# Designing a nanobody against a Lotharella protein

The target is the ribosomal protein eL8/eL30/eS12/Gadd45 domain-containing protein from Lotharella.

Target sequence: MVSKSASLKMSSALKKKIIMSINENIHKKKTIIGKKNVLKKLCDKKIDTIIACNNIPVYLKIQLRLYSKLYGVKLIEFDGDNIELAIACNLGFRVTVISILR

Starting nanobody, numbered sequentially: QVQLQESGGGLVQAGGSLRLSCAASGNIRSVNSVGWYRQAPGKERELVASIDTSGRAFYADSVKGRFTISRDNAKNTVYLQMNSLKPEDTAVYYCAAYRLKYDDDGDYPLERKQYWGQGTQVTVSS

Computed backbone of the complex, before any changes:
């Protein structure tokens, strides 16, 4: 059966793998947080992967998808809101967008 | 400079309660958020709960419904009320304060600085 949903629920195993990857790169100091920081670094080709929570504004979702195609950057639409992403990143503040650097 | 001092830890039986305090001093007017973390032996430090200056809080799944974070702005103190404690809650508990600079929309931190307390031991016996 083919789903027409724009996004599918992420499996528990995949979600855990993504969370482990984010935290590994945080320890390596290879992450940046924030919409403006990510957009600034895209032009410099320093971004490997963008992770965005599921409650971002529609304009930002469209913008990130476009930039993922234009710059050849992986985009992960995290199965969780900005609070769930903050918890996943072990951060004591809400996180909407976090990126892993090359 | 922000200084943080945790207190209220101790030994408690499973099912019991403790209230932790995190007293802040120094240049605290720029602190936007305070979080509680814990680190069990042999494990990474993990976020437990966080509260911002407007009183909005969020919690790790493992503690939802059992722990409550709150703040008293007059005393510059953040509390963690821990109920229905389990042996798995045994850890050193740390508070952390965040100085965050948001963009014009107020939703995306442009920069952050983090301050830590020294920790307080919580031990939950079965």
């Amino acid at each position: 059966m083919v789903s027409k949903s724009a996004s599918l629920k992420m499996s528990s195993a995949l979600k855990k793998k993504i969370i482990m990857s984010i935290n590994e790169n945080i320890h390596k100091k290879k992450t940046i947080i924030g919409k403006k920081n990510v957009l600034k670094k895209l032009c410099d080709k320093k971004i490997d992967t963008i992770i965005a929570c599921n409650n971002i504004p529609v304009y930002l979702k469209i913008q990130l998808r476009l930039y993922s195609k234009l710059y050849g950057v992986k985009l992960i639409e995290f199965d969780g809101d900005n609070i769930e992403l903050a918890i996943a990143c072990n951060l004591g503040f809400r996180v909407t967008v976090i990126s892993i650097l090359r | 400079q922000v200084q943080l001092q945790e207190s209220g830890g101790g030994l408690v039986q499973a099912g019991g309660s403790l209230r932790l305090s995190c007293a802040a001093s120094g240049n605290i007017r720029s602190v936007n958020s305070v979080g509680w973390y814990r680190q069990a032996p042999g494990k990474e430090r993990e976020l437990v709960a966080s509260i911002d200056t407007s009183g909005r809080a969020f919690y790790a799944d493992s503690v939802k419904g059992r722990f409550t974070i709150s703040r008293d702005n007059a005393k510059n103190t953040v509390y963690l009320q821990m109920n229905s404690l389990k042996p798995e809650d045994t850890a050193v508990y740390y508070c952390a304060a965040y100085r965050l600079k948001y963009d014009d929309d107020g939703d995306y931190p442009l920069e952050r600085k983090q301050y830590w307390g020294q920790g307080t031991q919580v031990t939950v016996s079965s």

All structures and effects on binding are computed estimates, untested by experiment.

## Phe58Val+Pro109Asp

With the starting nanobody as the template, or best design so far, can Phe58Val+Pro109Asp be regarded as beneficial for binding?

Prediction: No, it is highly detrimental. The binder's Phe58, in CDR2, lies against target Ile83, Ala86, Ile87, Gly92 and Phe93, while Pro109, in CDR3, touches target Phe93. The variant cannot be placed reliably. A smaller side chain and a new charge may suit this hydrophobic patch poorly, but their effects cannot be separated.

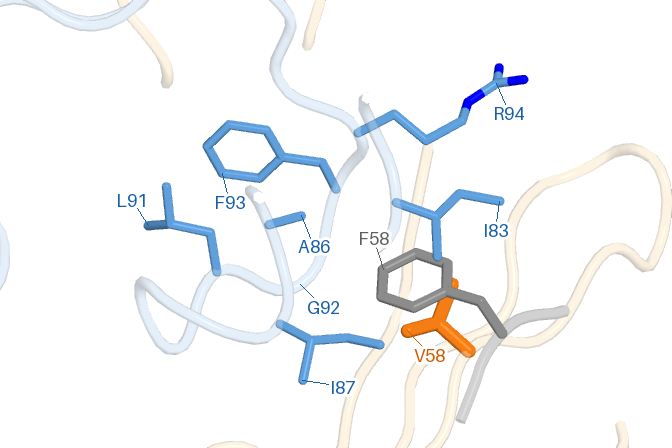
Phe58Val, with the old side chain gray, the new one orange and target residues, including Ile83, Ile87 and Phe93, blue. Each close-up shows one of several predicted models, with close polar atoms joined by dashes; only those that persist from model to model count as bonds in the text.

## Ser33His+Leu100Phe+Asp103Phe+Leu110Ala

Does Ser33His+Leu100Phe+Asp103Phe+Leu110Ala improve binding, or is it a liability?

Prediction: It is a serious liability. In the template, CDR1's Ser33 hydrogen-bonds to the backbone of target Gly92. In CDR3, Leu100 meets target Phe93, and Asp103 and Leu110 rest against target Lys36. No dependable pose emerges for the variant, possibly because the added rings crowd the interface.

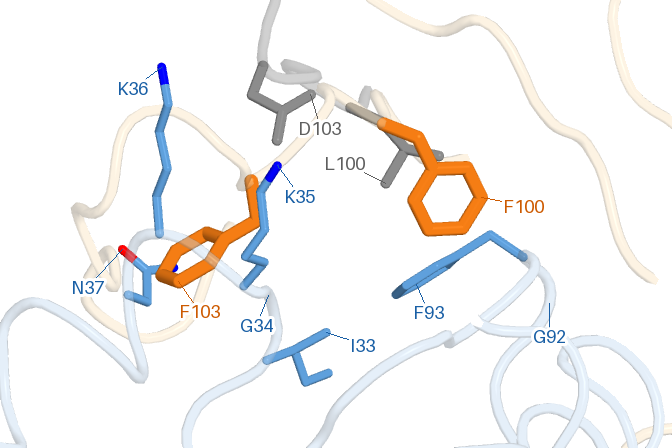
Leu100Phe+Asp103Phe overlaid on the template's pose, near target Lys36, Asn37 and Phe93.

## Asp107Asn+Pro109Ile

Would Asp107Asn+Pro109Ile likely compromise the binder's hold on the target?

Prediction: Yes, severely. The binder's Asp107 only grazes target Arg94 and Thr96, and Pro109 leans on target Phe93. Removing a charge and a rigid proline could reshape CDR3, though the variant's placement is too uncertain to show this.

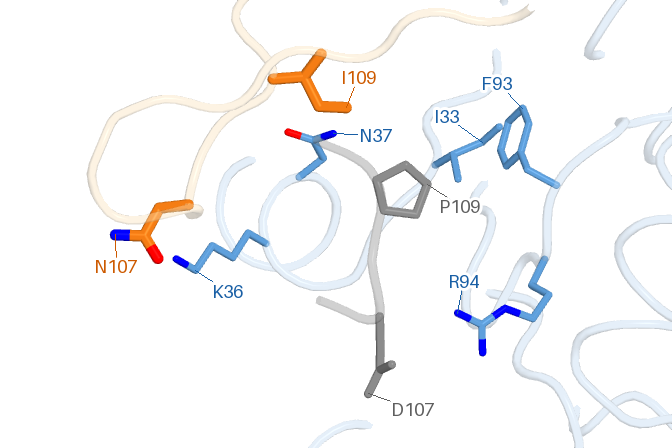
Asp107Asn+Pro109Ile overlaid on the template's pose, near target Asn37, Phe93 and Arg94.

## Phe58Leu+Tyr98Arg

Does Phe58Leu+Tyr98Arg tend to improve or spoil binding?

Prediction: It tends to spoil it badly. The binder's Phe58 and its CDR3 residue Tyr98 both cover target Gly92 and Phe93. This step removes both rings and leaves no convincing pose. Burying arginine's charge there may be costly.

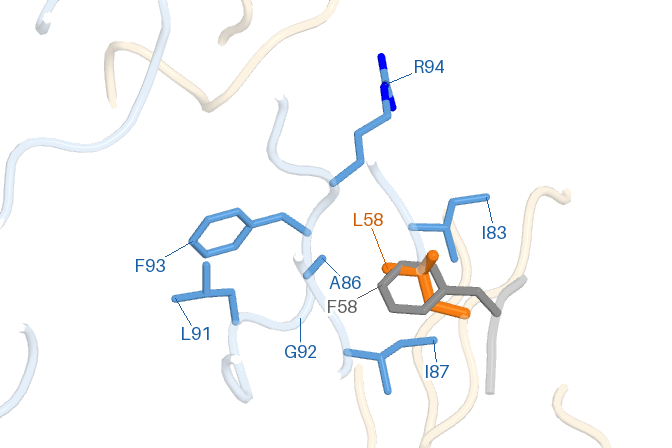
Phe58Leu beside target Ile83, Ala86, Ile87 and Phe93.

## Asp52Glu+Pro109Arg

True or false: with Asp52Glu+Pro109Arg, the binder no longer binds as well as the template.

Prediction: False; it binds better. In CDR2, Asp52 has no stable partner, whereas Glu52 forms a salt bridge with target Arg94, plausibly thanks to its longer reach. Arg109 trades proline's contact with target Phe93 for one with Asn37.

Nearby, binder Asp107 gains a hydrogen bond to the backbone of target Lys35, and binder Leu110 moves from target Lys36 to Phe93, which binder Arg112 leaves. Either substitution could drive the gain, and both enter the template.

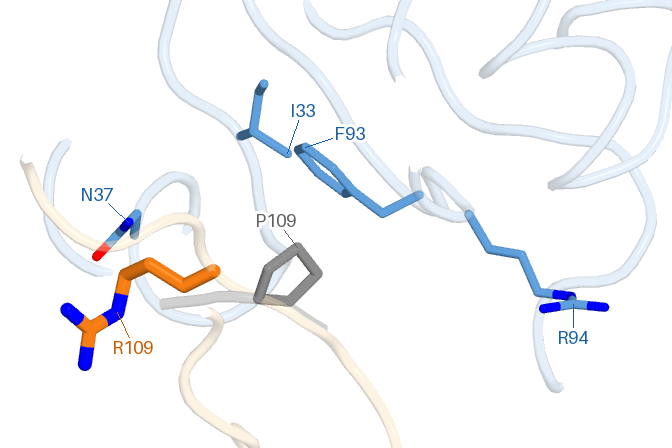
Pro109Arg with target Ile33, Asn37, Phe93 and Arg94.

## Tyr98Gln+Tyr108Leu

Can Tyr98Gln+Tyr108Leu be regarded as beneficial for engaging the target?

Prediction: No, it is strongly detrimental. The template's Tyr98 sits against target Gly92 and Phe93, while Tyr108 merely brushes target Ile33 and Gly34. The two rings may help support this CDR3 arrangement, but the variant offers no trustworthy pose for comparison.

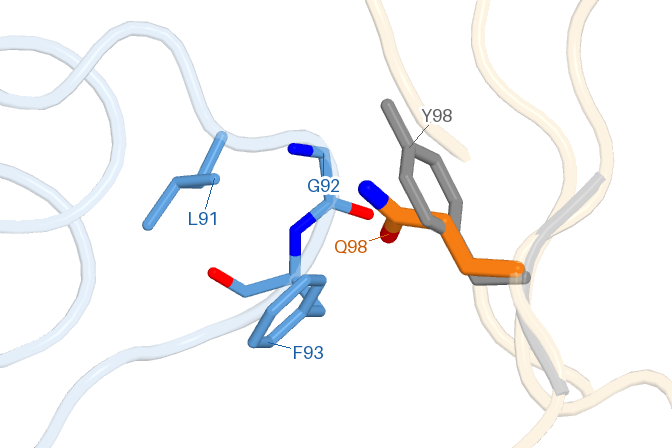
Tyr98Gln overlaid on the template's pose, beside target Leu91, Gly92 and Phe93.

## Phe58Tyr+Tyr98Leu

Does Phe58Tyr+Tyr98Leu improve binding, or is it a liability?

Prediction: It is a major liability. The binder adopts a different pose, in which Tyr58 keeps target Ile83 and Ile87 but loses Ala86 and the loop from Gly92 to Arg94. Leu98 meets target Asn90 and Leu91 instead of Gly92 and Phe93. Both positions thus let go of target Phe93, which may explain the loss.

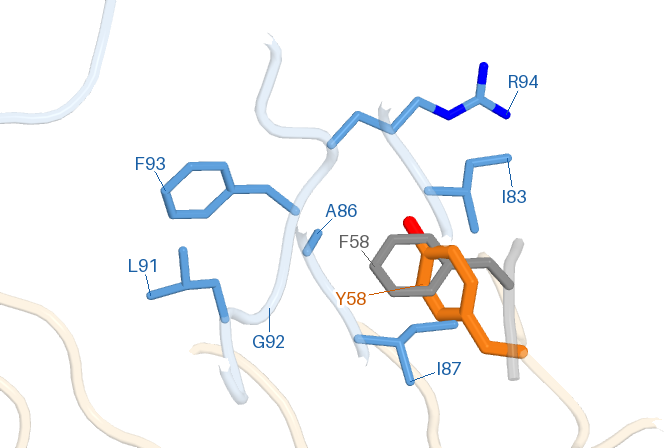
Phe58Tyr among target Ile83, Ile87, Phe93 and Arg94.

## Tyr98Gln+Asp105Glu

Would Tyr98Gln+Asp105Glu likely loosen the binder's hold?

Prediction: Yes, greatly. Gln98 replaces tyrosine's packing with a hydrogen bond to the backbone of target Gly92. In CDR3, Glu105 exchanges aspartate's hydrogen bond to target Tyr59 for a salt bridge with Lys41. However, the pose shifts, and binder Asp103 and Asp107 release target Lys36 and Lys35, respectively. The new polar contacts apparently do not repay these losses.

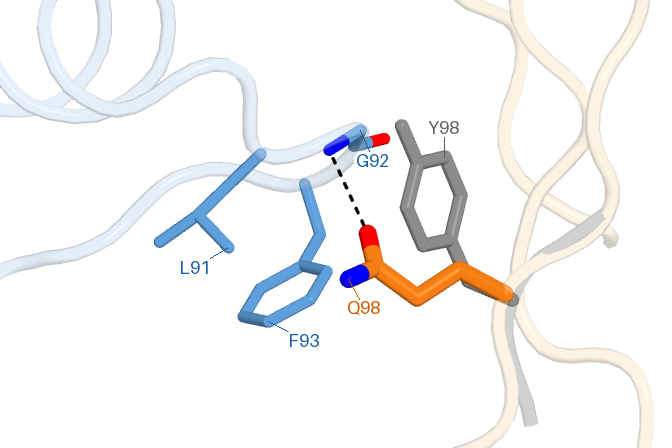
Tyr98Gln near target Leu91, Gly92 and Phe93, with the template overlaid on the variant's pose.

## Phe58Leu+Leu110Ile

Could you tell me whether Phe58Leu+Leu110Ile tends to improve or spoil binding?

Prediction: It tends to spoil it severely. Leu58 retains target Ile83 and Gly92 through Arg94 but no longer reaches Ala86 or Ile87. Ile110 touches target Phe93 as leucine does, and binder Tyr108 joins it. Binder Ser33 and framework Tyr37 lose their hydrogen bonds to target Gly92, suggesting that even conservative substitutions can disturb polar contacts elsewhere.

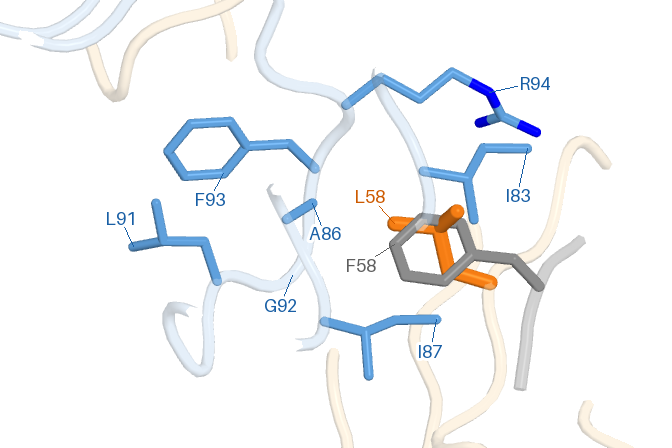
Phe58Leu with target Ile83, Ile87, Gly92 and Phe93.

## Phe58Leu+Tyr98Gln+Tyr102Arg+Asp105Glu

True or false: with Phe58Leu+Tyr98Gln+Tyr102Arg+Asp105Glu, the binder no longer binds as well as the template.

Prediction: False; it binds better now. In a shifted pose, Gln98 hydrogen-bonds to the backbone of target Asn90 and Gly92 and touches Leu91. Glu105 leaves target Tyr59 for salt bridges with Lys41 and Lys46. Leu58 again gives up target Ala86 and Ile87. Binder Glu52 gains contact with target Phe93 and the Arg94 backbone, while framework Tyr37 and Leu47 lose target Gly92.

Arg102 replaces a CDR3 tyrosine with no lasting contact and sits near the like-charged target Lys36, which does not explain a gain. The other three substitutions all appear in unfavorable earlier steps, so the benefit seems to depend on the combination. All four enter the template.

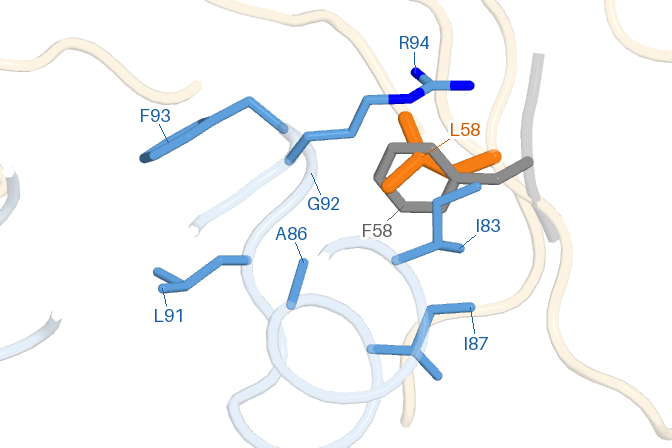
Phe58Leu alongside target Ile83, Gly92, Phe93 and Arg94.

## Arg56Gly+Tyr108Leu

Can Arg56Gly+Tyr108Leu be regarded as beneficial for binding?

Prediction: No, it is essentially inconsequential. In CDR2, Gly56 removes a like charge beside target Arg94, but also most of the packing against it. Leu108 keeps tyrosine's backbone hydrogen bond with target Ile33 and adds packing there, while binder Leu100 loses that residue. Gains and losses may cancel, and the template stays.

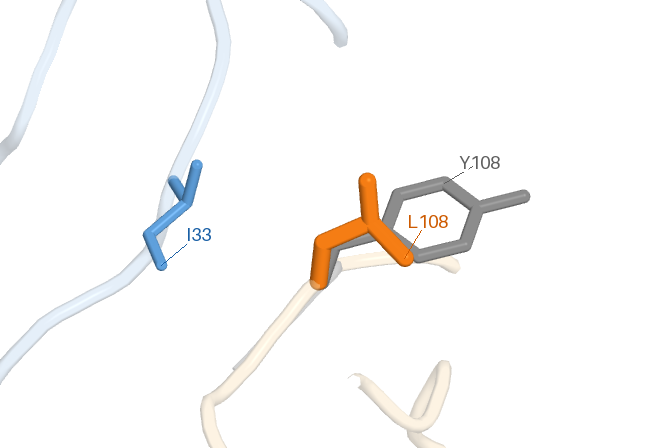
Tyr108Leu beside target Ile33.

## Ser54Asp+Tyr108Leu

Does Ser54Asp+Tyr108Leu improve binding, or is it a liability?

Prediction: Neither; it is roughly neutral. CDR2 position 54 makes no consistent contact as serine or aspartate. Leu108 again preserves the bond to target Ile33, and because it joins two backbones, the tyrosine ring may be dispensable. Binder Leu100 and Leu110 lose target Ile33 and Leu91, respectively, at no evident net cost. The template is unchanged.

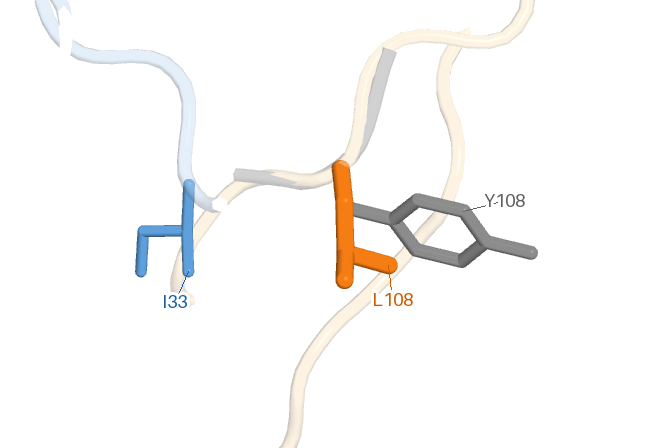
Tyr108Leu and the target's Ile33.

## Ser50Pro+Leu110Phe

Would Ser50Pro+Leu110Phe likely compromise the binder's grip?

Prediction: Yes, by a wide margin. CDR2's Ser50 hydrogen-bonds to the backbone of target Gly92, and binder Leu110 nestles against target Leu91 and Phe93. Proline cannot donate that bond, and phenylalanine may be too bulky. With no credible pose for the variant, both explanations remain conjecture.

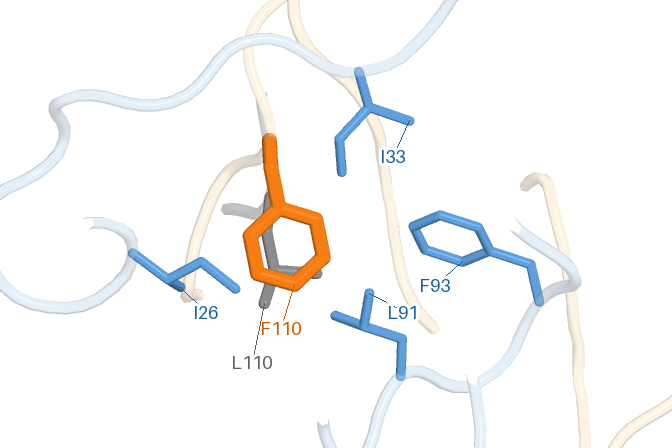
Leu110Phe near target Ile26, Ile33, Leu91 and Phe93.

## Arg56Thr+Leu58Arg+Arg109Tyr+Leu110Tyr

Does Arg56Thr+Leu58Arg+Arg109Tyr+Leu110Tyr tend to help or spoil binding?

Prediction: It tends to spoil it drastically. The template's Arg56 and Leu58 lie against target Arg94, Arg109 bonds to the backbone of target Lys29, and Leu110 covers target Leu91 and Phe93. The variant's position is unresolved. Among several possible causes, Arg58 would bring a positive charge to a largely hydrophobic site beside target Arg94.

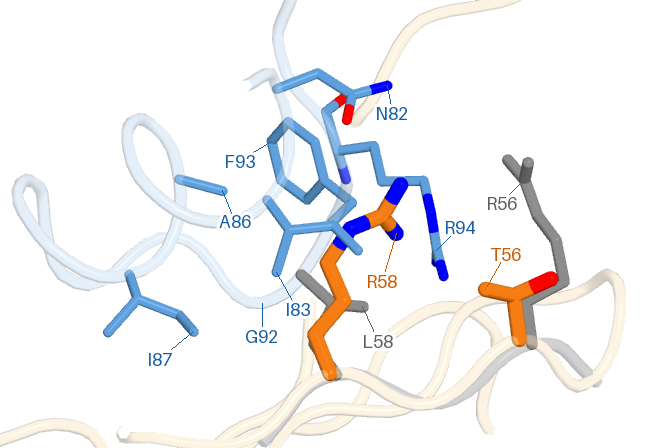
Arg56Thr+Leu58Arg overlaid on the template's pose, near target Ile83, Phe93 and Arg94.

## Leu58Pro+Gly106Glu

True or false: with Leu58Pro+Gly106Glu, the binder no longer binds as well as the template.

Prediction: True, it binds far less well. The template's Leu58 contacts target Ile83 and Gly92 through Arg94, and the backbone of CDR3's Gly106 bonds to target Asn37. Adding proline and removing glycine both restrict backbone shape, which may be why no reliable pose is found.

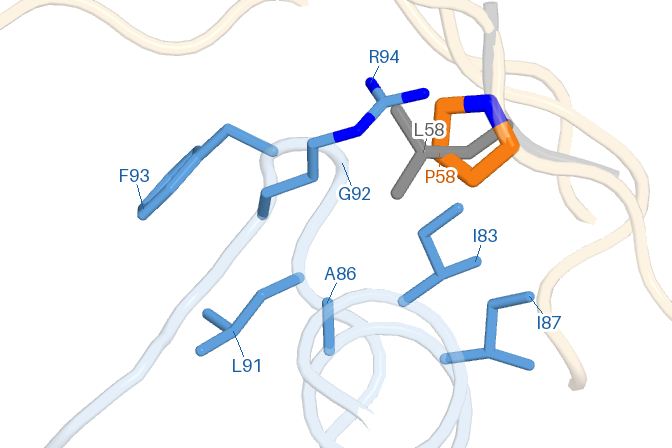
Leu58Pro overlaid on the template's pose, near target Ile83, Gly92 and Phe93.

## Ser50Arg+Tyr59Leu+Tyr108Asp+Leu110Pro

Can Ser50Arg+Tyr59Leu+Tyr108Asp+Leu110Pro be regarded as beneficial for engaging the target?

Prediction: No, it is very detrimental. The binder's Tyr59, in CDR2, only skims target Ile87, but Ser50 bonds to target Gly92, where arginine may not fit. Asp108 and Pro110 could unsettle the CDR3 stretch that holds target Ile33, Leu91 and Phe93. The variant cannot be positioned with confidence, and this step singles out no cause.

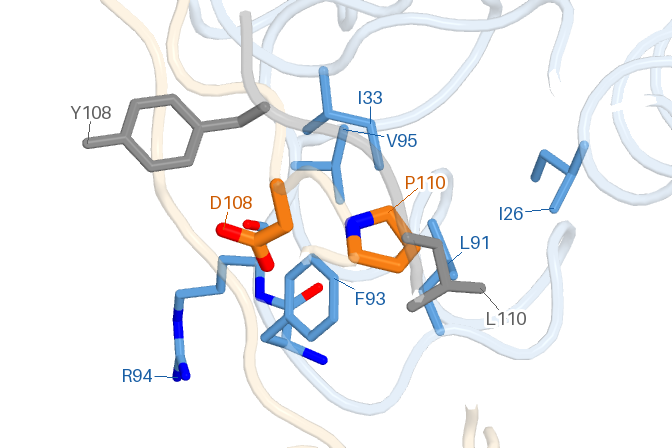
Tyr108Asp+Leu110Pro overlaid on the template's pose, near target Ile33, Leu91 and Phe93.

## What does this target want from a binder?

The best design overall carries Asp52Glu+Phe58Leu+Tyr98Gln+Tyr102Arg+Asp105Glu+Pro109Arg. It is predicted to bind far better than the starting nanobody, with moderate confidence in the modeled interface.

Final sequence: QVQLQESGGGLVQAGGSLRLSCAASGNIRSVNSVGWYRQAPGKERELVASIETSGRALYADSVKGRFTISRDNAKNTVYLQMNSLKPEDTAVYYCAAQRLKRDDEGDYRLERKQYWGQGTQVTVSS

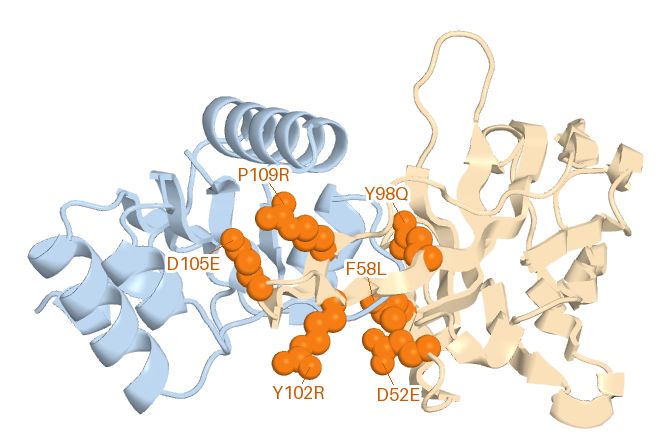
The final complex, with the target pale blue, the binder pale orange and side chains that differ from the start as orange spheres.

The predictions favor a binder that surrounds the target loop from Asn90 to Arg94. Small serines at binder positions 33 and 50, together with Tyr37 and Gln98, hydrogen-bond to its backbone. Leucines at 58, 100 and 110 cover target Phe93, while binder Leu47 and Leu58 reach the target's helical Ile87 and Ile83, respectively. Leu58 and Gln98 are favored only as part of their four-substitution combination.

Around this core, the favored design pairs acids with target bases: Glu52 with target Arg94, Glu105 with target Lys41 and Lys46, and Asp107 with target Lys41. CDR3 also uses its backbone at Gly106 and at position 108, where tyrosine and leucine appear comparable in the final pose.

The predictions discourage variants with bulky residues at binder positions 33 or 50, proline at 50, 58 or 110, arginine at 58 or 98, or aromatic rings at 110. Each of these substitutions is tried only alongside others, so the warnings are inferences from combinations.